Client: The site on this target, a DUF1569 domain-containing protein from a Flavobacteriales bacterium, is mostly helical, with acidic side chains, lysines and serines scattered among a few hydrophobic residues. How does an antibody Fv satisfy such mixed chemistry?

Target: MRTLLQPSDYEYVLTRLNALKGSQTRLWGTMTVGQMLQHCRRQVEMALGEIPTKPMFPRPIQWLSKITFGYYIPWSKNLVTAPEMVAKDDVAFDAEHEQLISIISKFMESDEFHPHPIFGHLTKEDWGLIIYKHLDHHLRQFGT

Starting Fv: VH: DVQLQESGPSLVKPSQTLSLTCSVTGDSIKSKSFSWIRKFPGNRLEYMGYVDKGESTVYNPSLKSRISITRDTSKNQYYLDLNSVTTEDTATYYCANRKLSYWGQGTLVTVSA VL: DIVLTQSPATLSVTPGNSVSLSCRASQSVGILVHWYQQKSHESPRLLIKYNKDLVSGIPSRFSGSGSGTDFTLSINSVETEDFGMYFCQQGLKLLKTFGGGTKLEIK

Predicted complex (target, then binder):
């Protein structure tokens, strides 16, 4: 299972992010590439506690969601996202690209994390898996 | 407060292995990554590498198979081994956390016949 | 890999004057530049993280600016305790790299 905490997986994500262009078109969904980058950035900010979150589900459902959708079940192309992660603004590709790469680097060096709205309490190992899965999903959404 | 203290020999002969210890107090190394950095005469800094909690390492390619960074969480210590040293390995060696926000005092290691 | 070039190599300044120290990256690093001070016989001290985030306890006369490949550390009204070496460091790659340093000296 790939994780942001594995050096080769981290470098693979950076390579794919650096291949994106502002003109990149999506293979599914409704977001622009800039909105996708913002969406991914907000997830990492959520992990670091830089945006406020509320749990979407009771704790037993959070635990079950973590085991099933967080680790084992592949994400669907149109998976429902937490409201805090929805991209809502017009965005500049270059600014969001730079900010996403920067916040991923900050995540790699952090020791303190905040609960996920869907999955609840997560360790750094949990976040590493989930952030990788989220980035991989959206990078594939844009053909990288 | 977090404190880092380097220890080991101050003089090493060429072709030998340089072995240093970093002792960490005021924080646990169990869940964190720690680094070794050296400063050459002439004030050039070189990042040598780090070891993380999963024992995964990243090493400077210039040091390749000569370097090993390891840790012992029960002693709250991490270690640097640098094999086959030459006079060009003479430097002040520092340990630090991965963010490089906490540095040890440094230890000067001279490689001389 | 990512090379950081600092200029000038040495900067002489009279206390009270302001200075700017340059750091150029061989490829874009976004805002992932950190600045360190090292005085004689001391360990490096982190001054600024993520280009512009001043570390707690560092005087407000220090500031960082720039982005991408071109970064500047500014010191407004240099004080006598500010003399020493200054290094930039990139945090984009897992293997960190440092600039060659700028020596800030009196005169």
């Amino acid at each position: 299972m790939r994780t942001l905490l594995q050096p080769s997986d981290y470098e693979y994500v950076l390579t794919r992010l650096n291949a994106l262009k502002g003109s990149q078109t999506r293979l599914w969904g409704t977001m622009t590439v800039g909105q996708m980058l913002q969406h991914c950035r907000r997830q990492v900010e959520m992990a670091l506690g830089e945006i406020p979150t509320k749990p979407m589900f009771p704790r037993p459902i959070q635990w079950l969601s973590k085991i099933t959708f967080g680790y084992y079940i592949p994400w669907s192309k149109n998976l429902v996202t937490a409201p805090e992660m929805v991209a809502k603004d017009d965005v500049a590709f270059d600014a969001e690209h730079e900010q996403l790469i920067s916040i991923i680097s900050k995540f790699m060096e952090s020791d303190e994390f905040h609960p996920h709205p869907i999955f609840g309490h997560l360790t750094k190992e949990d976040w590493g898996l989930i952030i990788y899965k989220h980035l991989d999903h959206h990078l594939r959404q844009f053909g990288t | 407060d977090v404190q880092l203290q380097e220890s080991g020999p101050s003089l090493v002969k060429p072709s030998q292995t340089l072995s240093l210890t970093c002792s960490v107090t005021g924080d646990s190394i169990k869940s964190k990554s720690f680094s070794w950095i050296r400063k050459f005469p002439g004030n050039r800094l070189e990042y040598m590498g780090y070891v993380d909690k999963g024992e995964s390492t990243v090493y400077n390619p210039s040091l390749k198979s000569r370097i090993s960074i390891t840790r012992d969480t029960s002693k709250n210590q991490y270690y640097l081994d640098l094999n086959s040293v030459t006079t060009e390995d003479t430097a002040t060696y520092y340990c630090a956390n991965r963010k490089l926000s906490y540095w040890g005092q440094g230890t000067l290691v001279t490689v001389s016949a | 890999d990512i090379v950081l070039t600092q200029s000038p190599a040495t900067l002489s300044v009279t206390p009270g004057n302001s200075v700017s120290l340059s750091c150029r990256a061989s490829q874009s690093v976004g805002i992932l530049v950190h600045w360190y001070q090292q005085k004689s016989h001391e360990s490096p001290r982190l001054l600024i993280k993520y280009n512009k985030d001043l570390v707690s306890g560092i005087p407000s006369r220090f500031s960082g600016s720039g982005s991408g490949t071109d970064f500047t550390l500014s010191i407004n009204s240099v004080e006598t305790e500010d003399f020493g070496m200054y290094f930039c460091q990139q945090g984009l790659k897992l293997l960190k790299t440092f600039g060659g340093g700028t020596k800030l000296e009196i005169k």

Consultant: It has to cover the nonpolar groups without leaving buried polar ones short of partners. Every structure and binding effect here is computed, and none is measured. Numbering is sequential along each chain, with H: marking the heavy chain, L: the light chain, and no prefix the target.

At the start, CDR-L3 lies against P7, Y10, S105 and E109, CDR-L1 against S102 and S105, and CDR-L2 against K106. The heavy chain reaches P7, E109 and E125.

Client: What happens with L:L92→D and L:K96→A together, both in CDR-L3?

Consultant: That variant is a far poorer predicted binder than the start. L:L92 made a backbone hydrogen bond to Y10, and L:K96 a salt bridge with E109. The variant has no reliable pose, so its contacts are unknown. Adding an acid and removing a base plausibly suits this acidic surface badly, but neither mutation can be blamed alone.

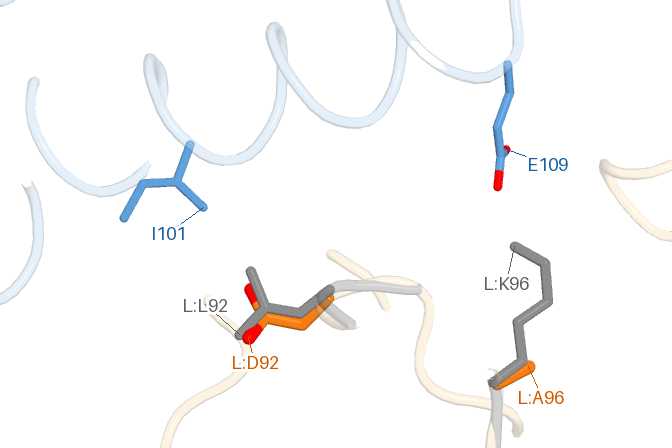
L:L92→D and L:K96→A laid onto the starting pose near I101 and E109, with old side chains gray, new ones orange and target residues blue. In every panel, a dashed line is a polar contact in that particular model; only those that persist from model to model count as bonds in the text.

Client: And L:G91→Y, in the same loop?

Consultant: Computed binding goes down. The glycine's backbone hydrogen bond to S105 gives way to tyrosine packing against E109. The ring may be too bulky to let the loop sit as before, so the starting design remains the current lead.

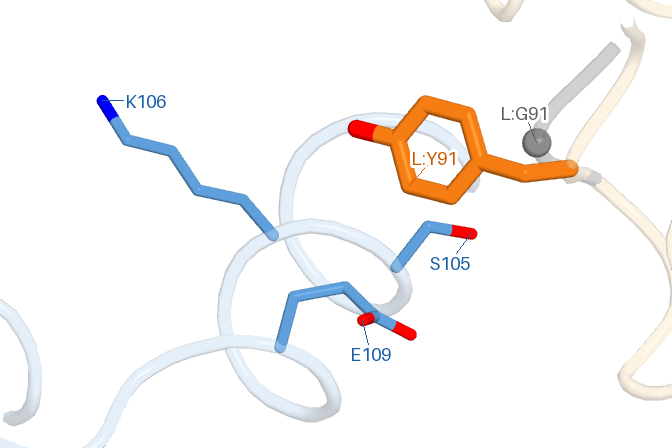
L:G91→Y beside S105, K106 and E109.

Client: How does L:L92→F compare?

Consultant: It is predicted to bind about as well, and is not kept. The backbone bond to Y10 is replaced by packing on L14. Elsewhere, L:L32 reaches I101, and H:R98 bonds to the M108 backbone while approaching the like-charged K124. The salt bridge from H:K53 to E125 and the bond from L:G91 to S105 disappear. Gains and losses seem to cancel.

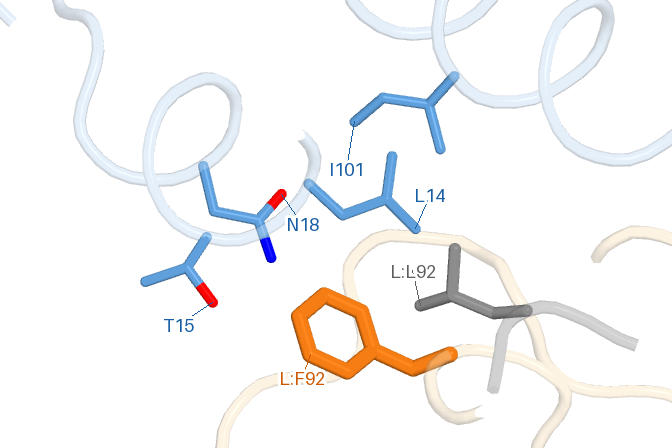
L:L92→F with L14, T15, N18 and I101.

Client: What about L:G91→S?

Consultant: It outperforms the start in silico and becomes the current lead. Serine is small and keeps the backbone bond to S105, while H:R98 gains the bond to M108 and the approach to K124. Those arginine contacts also appeared with L:L92→F, so they hardly explain the gain alone. Serine may steady the loop by being less flexible than glycine.

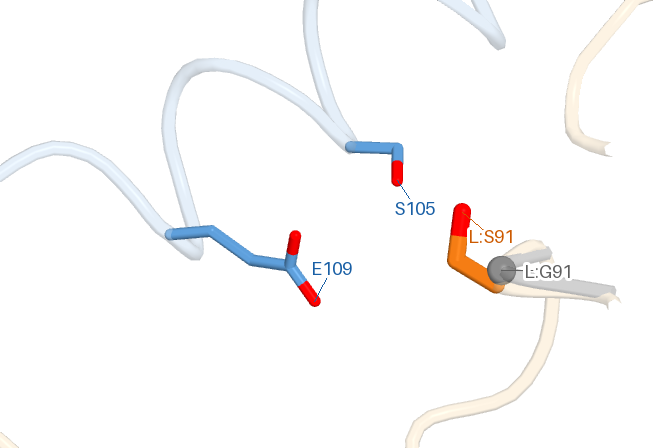
L:G91→S next to S105 and E109.

Client: On that lead, what does L:L92→N do?

Consultant: It is predicted to bind much more weakly. In the current lead, the leucine bonds to Y10 through its backbone and also packs on L14. Asparagine only grazes Y10, L14 and I101. The salt bridge between L:K93 and E11 is lost, as are the H:R98 contacts with M108 and K124. A polar amide is probably a poor match for this hydrophobic patch.

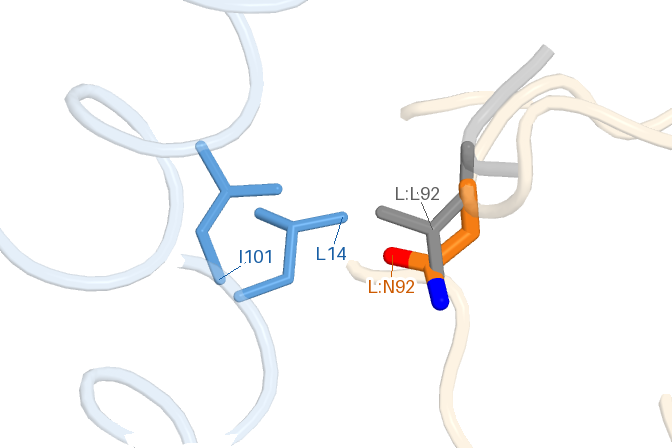
L:L92→N facing L14 and I101.

Client: Suppose H:S31→A in CDR-H1 is paired with L:L94→H in CDR-L3?

Consultant: The pair underperforms badly in silico. Serine and alanine at H:31 both merely brush D111. Leucine at L:94 rested on P7 and Y10, whereas histidine keeps only P7, and H:R98 loses its bond to M108. I suspect the more polar histidine covers Y10 poorly, though the mutations are not separated.

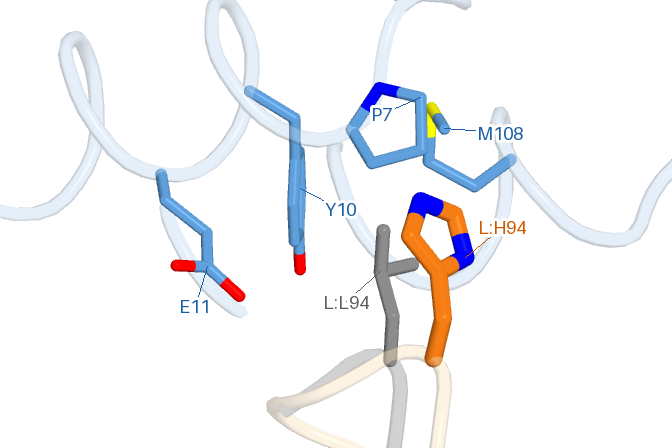
L:L94→H among P7, Y10, E11 and M108.

Client: What is the result for L:L92→T?

Consultant: Computed binding goes down sharply. Threonine preserves the backbone bond to Y10 but no longer packs on L14. L:K93 loses its salt bridge with E11, and L:I31 its packing on E98. The backbone bond appears insufficient without a side chain long and nonpolar enough to cover the patch.

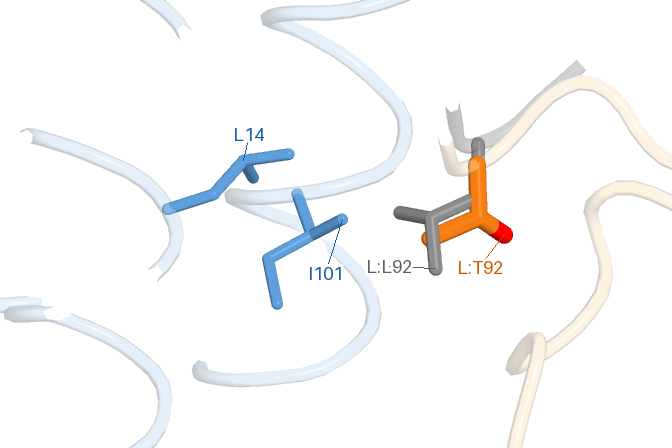
L:L92→T near L14 and I101.

Client: How about H:K53→T in CDR-H2 with L:L32→A in CDR-L1?

Consultant: This is a better predicted binder, and both mutations enter the current lead. Threonine gives up the salt bridge with E125 and finds no lasting partner. Alanine scarcely reaches S102 and S105, where the leucine packed. H:K32 also loses its packing on D111, and H:R98 its contacts with M108 and E109.

In exchange, L:I31 makes a backbone bond to S102, the framework residue L:S67 bonds to E98, and L:L92 packs on I101. Trimming L:32 may let the light chain settle closer to that helix, but the credit belongs to the pair.

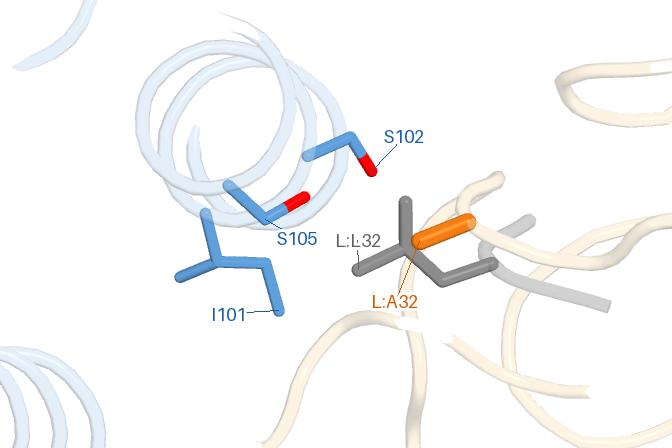
L:L32→A opposite I101, S102 and S105.

Client: What comes of H:K99→A in CDR-H3 plus L:K93→L in CDR-L3?

Consultant: Computed binding stays about level, so the current lead stands. H:99 largely loses its packing on E109, and L:93 loses both its salt bridge with E11 and most of its contact with L14. Meanwhile H:K32 returns to D111, and L:S91 hydrogen-bonds to S105 through backbone and side chain. Those gains may compensate, and neither lysine looks indispensable.

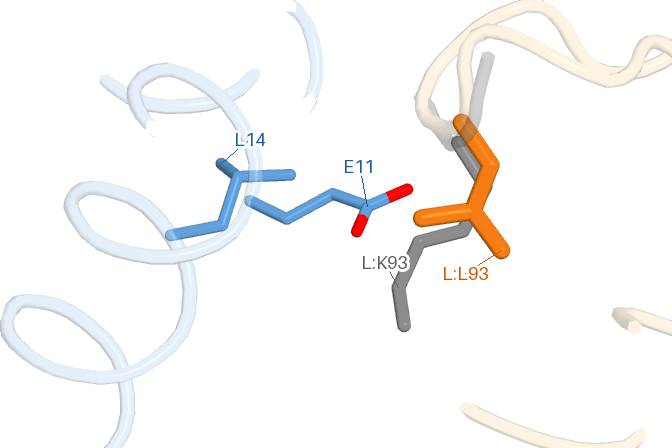
L:K93→L alongside E11 and L14.

Client: And L:I31→E, in CDR-L1?

Consultant: It is predicted to bind about the same and is not adopted. Glutamate loses the isoleucine's packing on S102 but retains the backbone bond. Since that bond needs no particular side chain, it may explain why even a charge is tolerated.

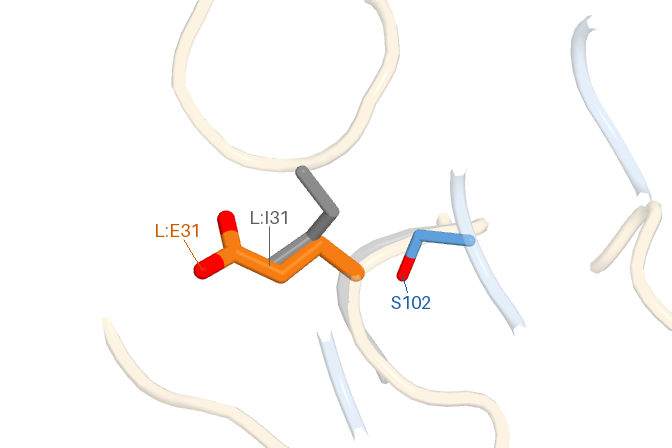
L:I31→E beside S102.

Client: What do L:S91→R and L:L92→W do together?

Consultant: They give a much poorer predicted binder. Where serine only skims S105 and E109 in the current lead, arginine makes a backbone bond to S105 and a salt bridge with E109. Tryptophan keeps the leucine's bond to Y10 and its packing on L14 and I101. The contacts don't explain the drop, although two large neighbors could strain the loop.

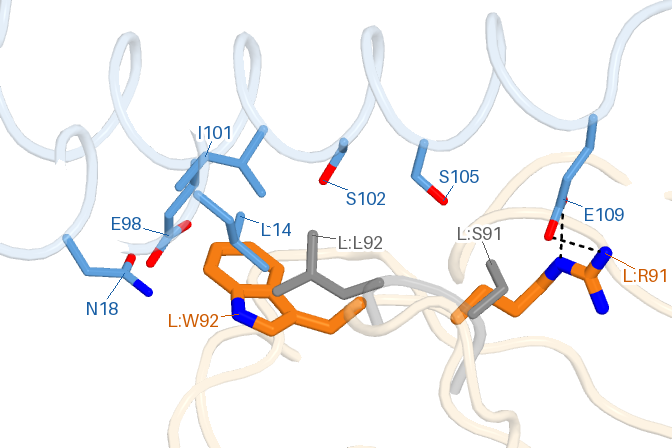
L:L92→W and L:S91→R with L14, N18, E98, I101, S102, S105 and E109.

Client: Where does L:I31→T land?

Consultant: It performs on a par with the current lead in silico, and isoleucine stays. Threonine keeps the backbone bond to S102 and trades packing for a side-chain hydrogen bond there. H:R98 gains a salt bridge with E109, while L:S67 lets go of E98. Again, the backbone seems to do most of this position's work.

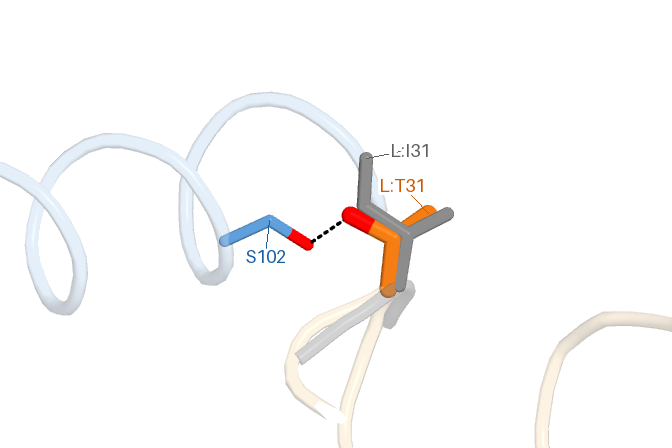
L:I31→T against S102.

Client: What if L:S91→R comes with L:L92→G?

Consultant: That variant is predicted to bind far worse. Arginine again engages S105 and E109, and L:A32 gains packing and a backbone bond at S102. Glycine, however, has almost no contact with Y10, L14 or I101, all of which the leucine held. Uncovering that patch is a likely cost. Arginine is common to this pair and the tryptophan pair, so it may contribute too.

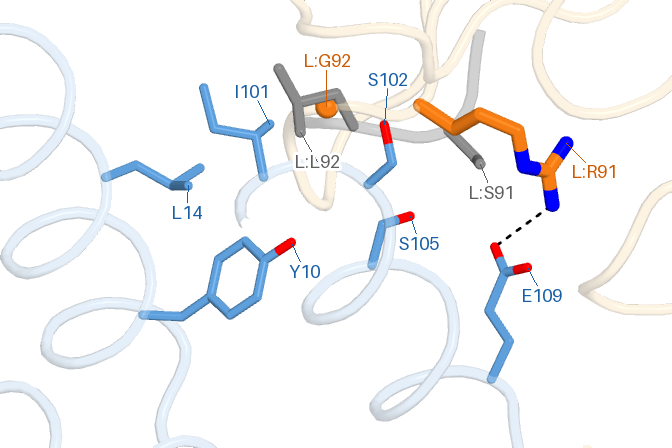
L:L92→G and L:S91→R amid Y10, L14, I101, S102, S105 and E109.

Client: How does L:I31→L fare with L:L94→D?

Consultant: It is predicted to bind much more weakly. Leucine at L:31 keeps the backbone bond to S102, though not the packing. Aspartate at L:94 loses P7 and Y10 and makes no stable contact. H:V58 also leaves P7 and L:L92 leaves I101, while L:K93 gains packing on E11. Given the tolerance seen at L:31, the likelier cause is a short, charged side chain facing proline and an aromatic ring.

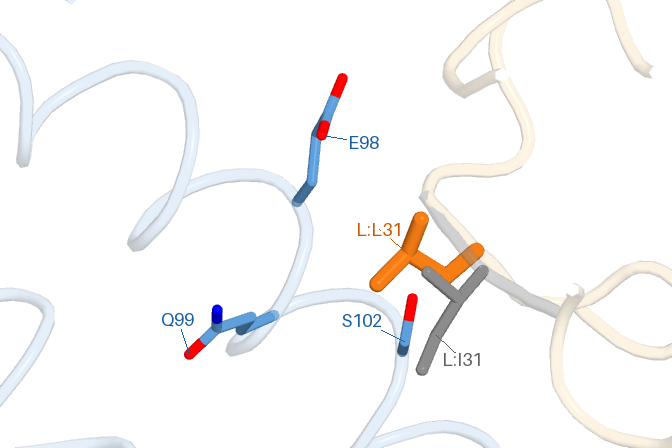
L:I31→L near E98, Q99 and S102.

Client: And H:S31→Y with H:R98→Y, in CDR-H1 and CDR-H3?

Consultant: Computed binding goes down steeply. H:31 goes from brushing D111 to having no consistent contact. Tyrosine at H:98 packs on E109, where the arginine only grazed M108 and E109, and L:S91 gains hydrogen bonds to S105. These contacts leave the loss unexplained. Removing a positive charge near E109 might matter, but that mutation is not isolated.

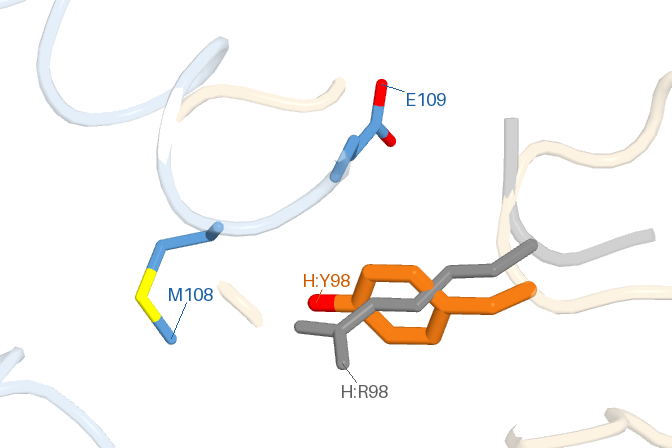
H:R98→Y by M108 and E109.

Client: What about H:S31→R with L:I31→L?

Consultant: This variant is predicted to bind more tightly and becomes the current lead. Leucine keeps the backbone bond to S102 and shifts its packing from S102 to E98. Arginine, like the serine before it, hardly contacts D111, though longer-range attraction to the acidic surface could help. Neither mutation can take sole credit. The leucine's presence here does strengthen the suspicion that L:L94→D caused the earlier drop.

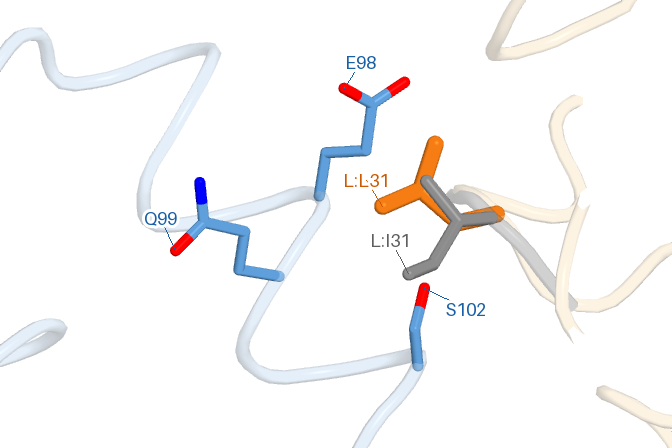
L:I31→L with E98, Q99 and S102.

Client: Which design is best overall?

Consultant: That one, carrying H:S31→R, H:K53→T, L:I31→L, L:L32→A and L:G91→S. It is a far better predicted binder than the start, with a confidently modelled interface.

Final Fv: VH: DVQLQESGPSLVKPSQTLSLTCSVTGDSIKRKSFSWIRKFPGNRLEYMGYVDTGESTVYNPSLKSRISITRDTSKNQYYLDLNSVTTEDTATYYCANRKLSYWGQGTLVTVSA VL: DIVLTQSPATLSVTPGNSVSLSCRASQSVGLAVHWYQQKSHESPRLLIKYNKDLVSGIPSRFSGSGSGTDFTLSINSVETEDFGMYFCQQSLKLLKTFGGGTKLEIK

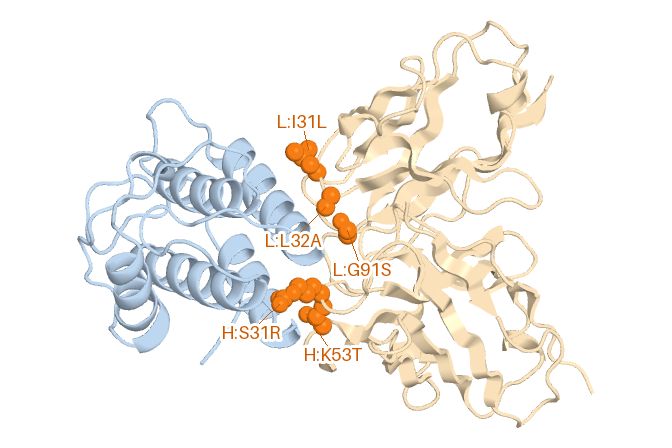
The whole final complex, with the target pale blue, the binder pale orange and side chains that differ from the start as orange spheres.

Client: So what does this target want from a binder?

Consultant: The predictions favor a hydrophobic center supplied by CDR-L3. Leucine at L:92 covers L14 and I101 while its backbone bonds to Y10, and phenylalanine is tolerated there in the starting design. Leucine at L:94 covers P7, Y10 and M108, with H:V58 also on P7. Small residues suit the helix face around S102 and S105: serine at L:91, and probably alanine at L:32. L:31 accepts varied side chains, all keeping its backbone bond to S102.

Around that center, L:K96 pairs with E109, which H:R98 and H:K99 pack against. L:Y50 engages K106 and E109, L:S67 and L:G68 bond to E98, and H:K32 rests on D111. The salt bridges to E11 and E125 appear expendable.

The predictions argue against short or polar side chains at L:92 and bulk at L:91. On the evidence of paired mutations, they also discourage polar or charged residues at L:94, and call for caution in replacing L:K96 or H:R98.